# Side-chain swaps in a nanobody against a Thiocapsa STAS domain

A phenylalanine in a target loop was the only aromatic residue at this site, a mixed surface of aliphatic, polar and charged side chains. The target was a STAS domain-containing protein from Thiocapsa, and the binder a 121-residue nanobody, numbered sequentially. All structures and outcomes came from computation, and none was measured in the laboratory.

Target: MFASRQILNLELEEVDELAIIRLPDSQLTRLERDGFKTEMINIIGRGYRFFILDLSAVRFIDISALGAILSLLNTIGPNGRMVVCGLNHLLEDVFRLTNLNRVIEIQPDLAHARQALQAD

Starting nanobody: EVQLVESGGGLVQPGGSLRLSCAASGSISSDDDMAWYRQAPGKGRELVAGIGDEGFTIYADSVKGRFTISRDNAKNTLYLQMNSLRPEDTAVYYCAFNPNLVEPSSDLGYWGQGTLVTVSS

This is the structural model for those sequences.
Amino acid sequence: MFASRQILNLELEEVDELAIIRLPDSQLTRLERDGFKTEMINIIGRGYRFFILDLSAVRFIDISALGAILSLLNTIGPNGRMVVCGLNHLLEDVFRLTNLNRVIEIQPDLAHARQALQAD
Amino acid sequence: EVQLVESGGGLVQPGGSLRLSCAASGSISSDDDMAWYRQAPGKGRELVAGIGDEGFTIYADSVKGRFTISRDNAKNTLYLQMNSLRPEDTAVYYCAFNPNLVEPSSDLGYWGQGTLVTVSS
């Protein structure tokens, strides 16, 4: 008997040294979180310098998922840069209230995230 | 189902300490997230501290260094140790089970009834 579970779908768009990662219609909870980390580690190993994580379609994210995102910054290392975008107002407020926005670079949407990485 | 009961609130002078407890009825696991929120009069609920798997914690900047979140899974209890309390910490404090940070919903998370903390001379 196979149990059917919603598995994280991760969309990757590649432009030169930039990887754009989207999580369409996804939840970042326990099982999806481990799959997300595994796929992100694989993508990071492909030699990109810049990463955009687009969370605009994520319907559920928990405290443990924030820990996972932070751990990816360590995996990317000092020679890379990750921008997170598409946070709704409530999640953006959590980032600001906890000062996570000083550790993780945040932009309103994909267009601004692309622009921020070009200005560097 | 999980039900949450907060306790440990009260009246305390500035600089004082309180320890809040949140007893959960039902099974909780180390993989479950838990958090403390607070709501001051006329304001919305705001995250105070959260604890996730593998001991990951987050704190509101305004309480960092003064408050400590912890949990005892054997007792199904979440704690908030509050030190160096200030008048701006006055609020009703709520325990939350598996809160959804992008869209808080009663369907996906559970909240307690709250415990009042008043910090006043």

Each mutant was compared with the parent sequence, the best design up to that point. All swaps were in the nanobody.

## D31->E/G52->K/P104->L

D31 in CDR1 lay against target R30, G52 in CDR2 grazed target I63 and S64, and P104 in CDR3 grazed target L90. The mutant underperformed the parent sequence in silico by a wide margin. E31 hydrogen-bonded to R30 through its backbone, L104 made no lasting contact, and K52 pressed against S64. Nanobody D53 lost its salt bridge to target R33, suggesting that lysine crowded CDR2, although no swap was isolated.

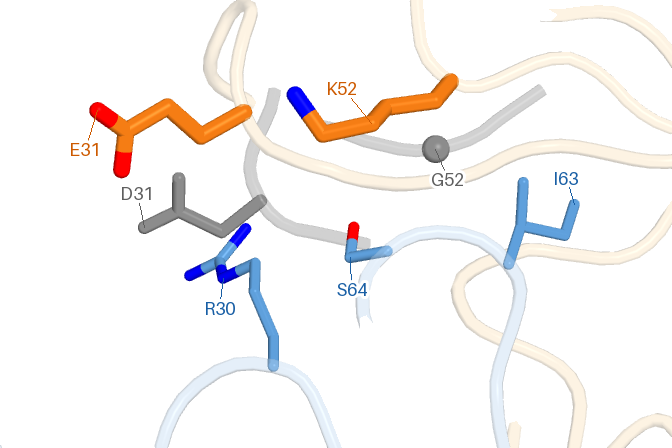
D31->E/G52->K near target R30, I63 and S64, with old side chains in gray, new ones in orange and target residues in blue. Throughout, dashed lines are the polar contacts of just the one model drawn; some don't hold up in repeat predictions, and the text doesn't count them.

## G52->L/Y59->W

In CDR2, G52 skimmed target I63 and S64, and Y59 skimmed target T98. In silico, this mutant underperformed badly, and no reliable binding pose emerged. A second setback involving a larger residue at 52 hinted that only glycine had room there, but tryptophan could also have been responsible.

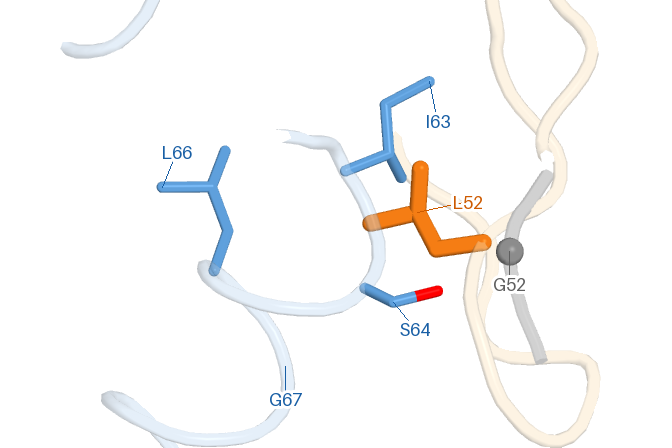
G52->L, laid onto the earlier design's pose, near target I63, S64, L66 and G67.

## I58->V

I58 in CDR2 rested on target I63. Shortening it left performance essentially unchanged in silico, and the parent sequence was retained. V58 leaned on target T98 instead, apparently trading one modest contact for another.

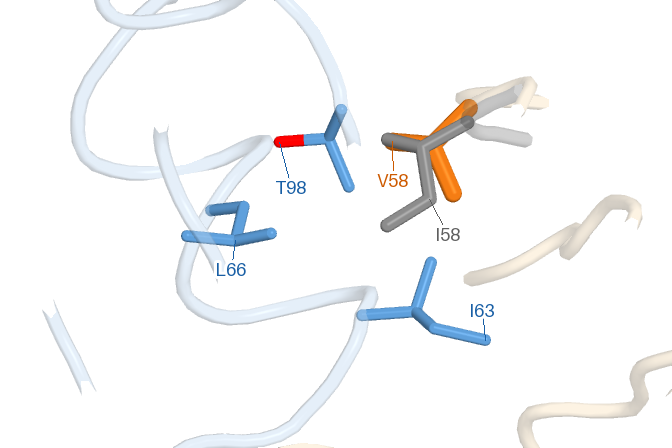
I58->V with target I63, L66 and T98.

## N100->F/V102->T

In CDR3, N100 hydrogen-bonded to the backbone of target R59 and I61 and lay against F60, while V102 touched those three and L91. The mutant matched the parent sequence in silico and was not kept. F100 contacted target T29 and F60, while T102 bonded to the R59 backbone and touched L90 and L91. These contacts may have offset the lost asparagine bonds.

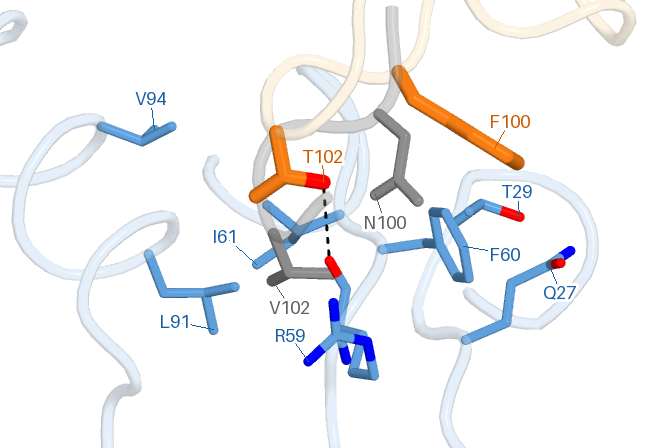
N100->F/V102->T with target T29, R59, F60, I61 and L91.

## D31->W

D31 lay against target R30. Tryptophan made no appreciable difference in silico and was not adopted. It touched the same arginine, so the added bulk evidently found no further partner.

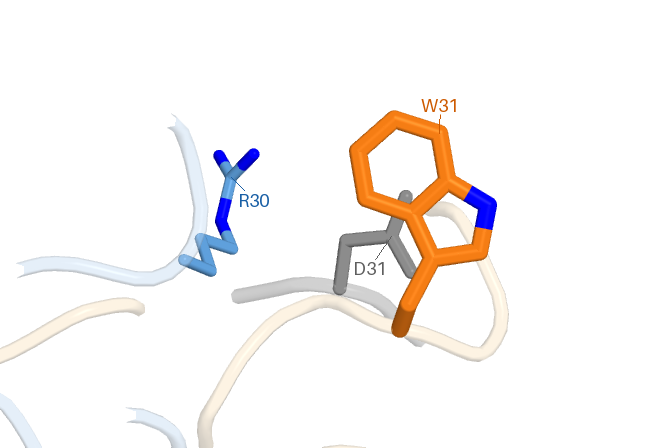
D31->W beside target R30.

## P99->W

P99 in CDR3 lightly touched the target stretch from F60 to I63. The mutant greatly underperformed in silico. W99 only brushed target D62, and the contacts did not explain the drop. Proline may have held the loop in shape, or the indole may have been too large.

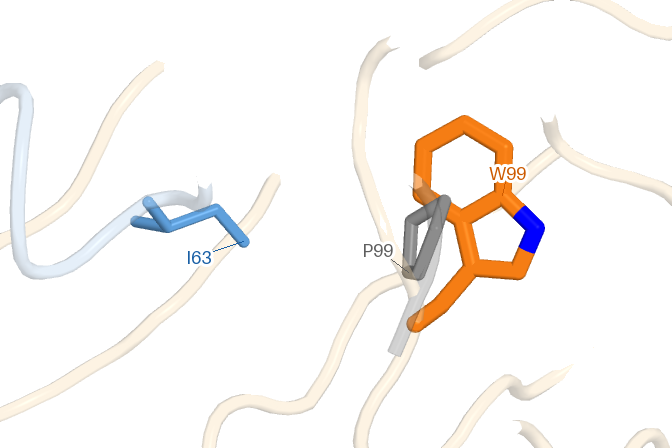
P99->W near target I63.

## V102->M

V102 sat against target R59, F60, I61 and L91. The methionine mutant outperformed the parent sequence in silico and replaced it. M102 reached target V58 and N88 as well as R59, I61 and L91, and its backbone hydrogen-bonded to N88. Removing the branched valine may have let the main chain settle against that asparagine.

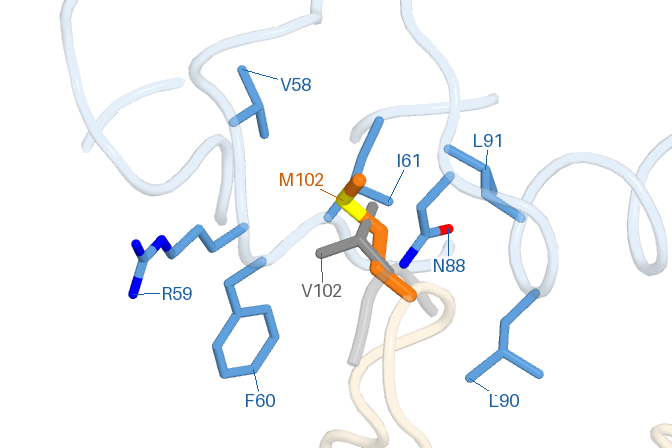
V102->M among target V58, R59, I61, N88 and L91.

## D53->G/F56->T/S106->G

In CDR2, D53 formed a salt bridge with target R33 and hydrogen bonds with S64, while F56 covered target I63, L66, G67 and L70. S106 in CDR3 grazed target F60. Together the swaps underperformed in silico. G53 kept only a backbone bond to S64, G106 had no stable contact, and T56 reached only G67. Since nanobody E54 took over the salt bridge, uncovering the hydrophobic helix face was the likeliest cost.

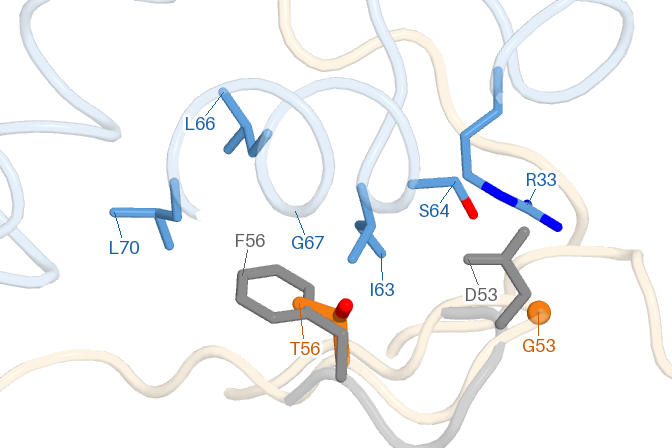
D53->G/F56->T with target R33, I63, S64, L66, G67 and L70.

## D53->N/S106->N

D53 paired with target R33 and S64, and S106 was at the edge of target F60. The mutant performed on a par with the parent sequence in silico and was set aside. N53 preserved the S64 bonds without the salt bridge, and N106 made no persistent contact. The charge at 53 thus seemed dispensable.

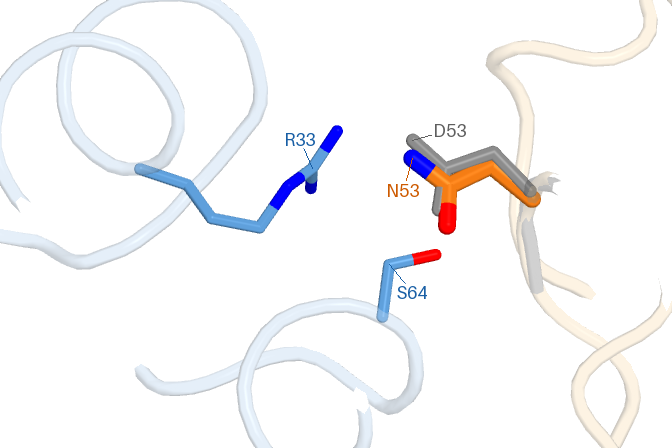
D53->N with target R33 and S64.

## D32->V/E103->D

D32 in CDR1 formed a salt bridge with target R30, and E103 in CDR3 just reached target L90. This pair outperformed the parent sequence in silico, and both swaps were carried forward. V32 and D103 only brushed those same partners. However, nanobody D53 now lay against R30, and E54 gained packing and a salt bridge with target R33. Thinning a crowded run of aspartates may have helped the loops settle, though neither swap was tested alone.

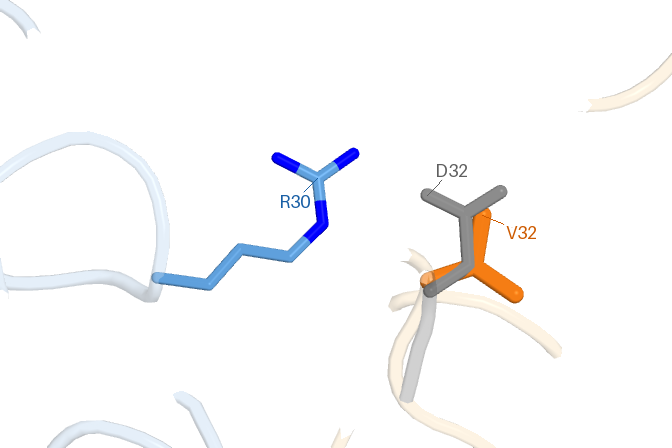
D32->V beside target R30.

## P104->S

P104 made glancing contact with target L90. Serine was neutral in silico, so proline stayed. S104 touched L90 just as lightly, consistent with a peripheral position.

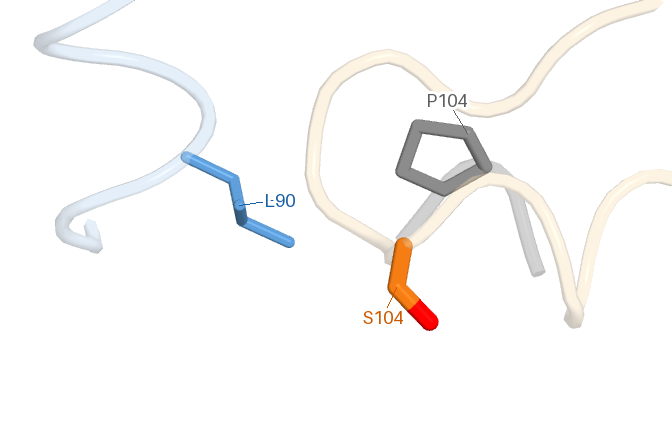
P104->S near target L90.

## D53->I/L108->D

D53 engaged target R30, R33 and S64, and L108 in CDR3 rested on target F60. In silico the mutant was level with the parent sequence, which was retained. I53 only skimmed R33 and S64, while D108 still touched F60. Neither original side chain appeared essential, even though several polar contacts disappeared.

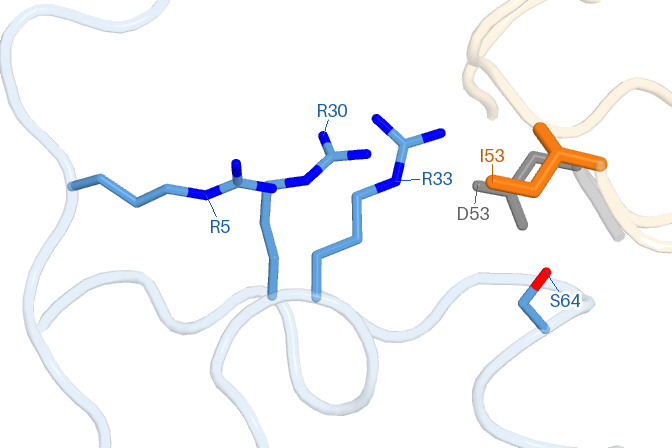
D53->I with target R30, R33 and S64.

## M102->A/D107->P/G109->T

M102 contacted target V58 through I61, N88 and L91, with a backbone bond to N88. D107 and G109, also in CDR3, had no regular target contact. The mutant outperformed in silico and became the parent sequence. A102 gave up the packing but kept the N88 bond, and nanobody D31 gained a salt bridge with target R30. Methionine's bulk therefore seemed unnecessary. P107 and T109 stayed off the target and may have stiffened the loop, but the three contributions could not be separated.

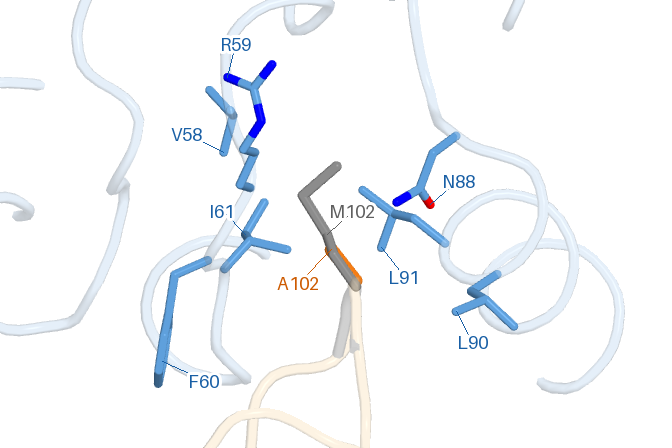
M102->A among target V58, R59, F60, I61, N88 and L91.

## N100->I

N100 bonded to the backbone of target R59 and I61 and touched F60. This single swap underperformed sharply in silico. I100 retained only the F60 contact, while nanobody A102 lost its N88 bond and L108 left F60. Isoleucine cannot replace the amide's hydrogen bonds, and its branching may have displaced the loop. The phenylalanine tolerated earlier had come with T102, which may have compensated by bonding to R59.

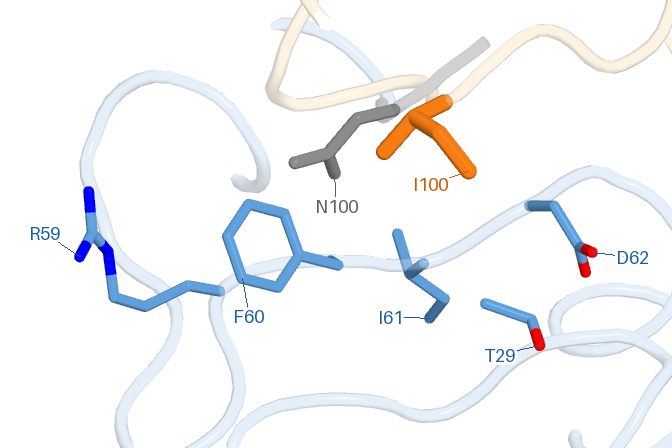
N100->I with target R59, F60 and I61.

## L101->A/A102->Q

L101 in CDR3 shared a main-chain hydrogen bond with target I61 and nestled against I61, D62, I63 and L66. A102 bonded to target N88 through its backbone. The mutant heavily underperformed the parent sequence in silico. A101 kept the main-chain bond but lost the packing. Q102 kept the N88 bond, added one to the target V58 backbone and touched R59, I61 and L91. Because position 102 had accepted both large and small residues, losing the leucine was the more probable cause.

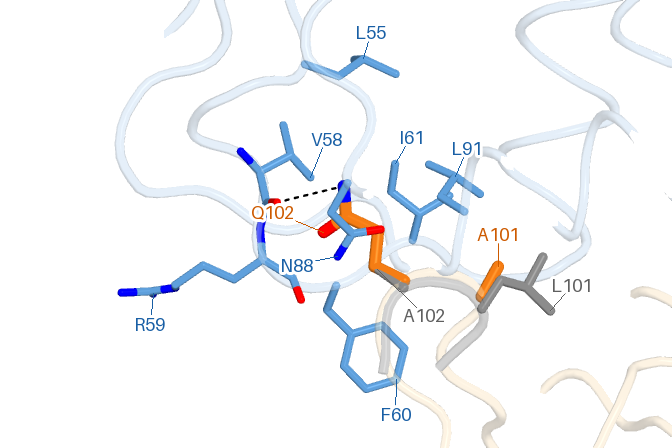
L101->A/A102->Q with target V58, R59, I61, N88 and L91.

## The best design

The best design carried D32->V/V102->A/E103->D/D107->P/G109->T. It far outperformed the starting nanobody in silico, and its interface was predicted with confidence.

Final nanobody: EVQLVESGGGLVQPGGSLRLSCAASGSISSDVDMAWYRQAPGKGRELVAGIGDEGFTIYADSVKGRFTISRDNAKNTLYLQMNSLRPEDTAVYYCAFNPNLADPSSPLTYWGQGTLVTVSS

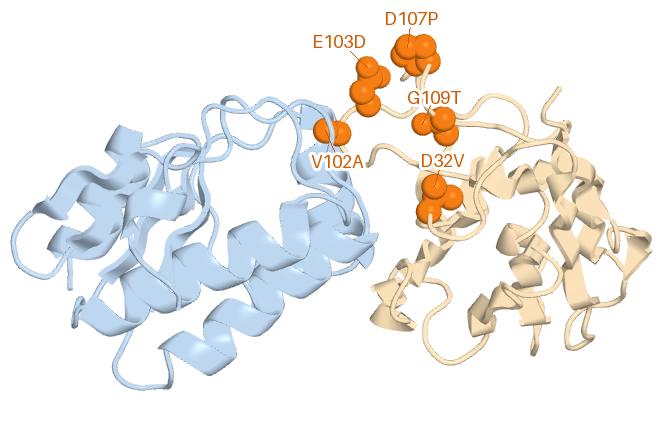
The whole final complex, with the target in pale blue, the nanobody in pale orange and side chains that differ from the start as orange spheres.

## What the target wants

The predictions favored a CDR3 lying along target R59 to I63, with asparagine at nanobody position 100 bonding to the target backbone and leucine at 101 covering I61, I63 and L66. At 102, a backbone bond to target N88 appeared to matter more than size, and alanine sufficed. In CDR2, the aromatic F56 seemed best kept over target I63, L66, G67 and L70.

Acidic nanobody residues at 31 and 54 complemented target R30 and R33, although the salt bridges from 32 and 53 appeared expendable. Nanobody D33 bonded to target I63 and S64, and framework A60 and D61 met target L97 and N99, but these three positions were never varied.

The predictions argued against tryptophan at nanobody position 99 and isoleucine at 100. Less certainly, because these swaps came in combination, they also disfavored enlarging G52 and shrinking F56 or L101.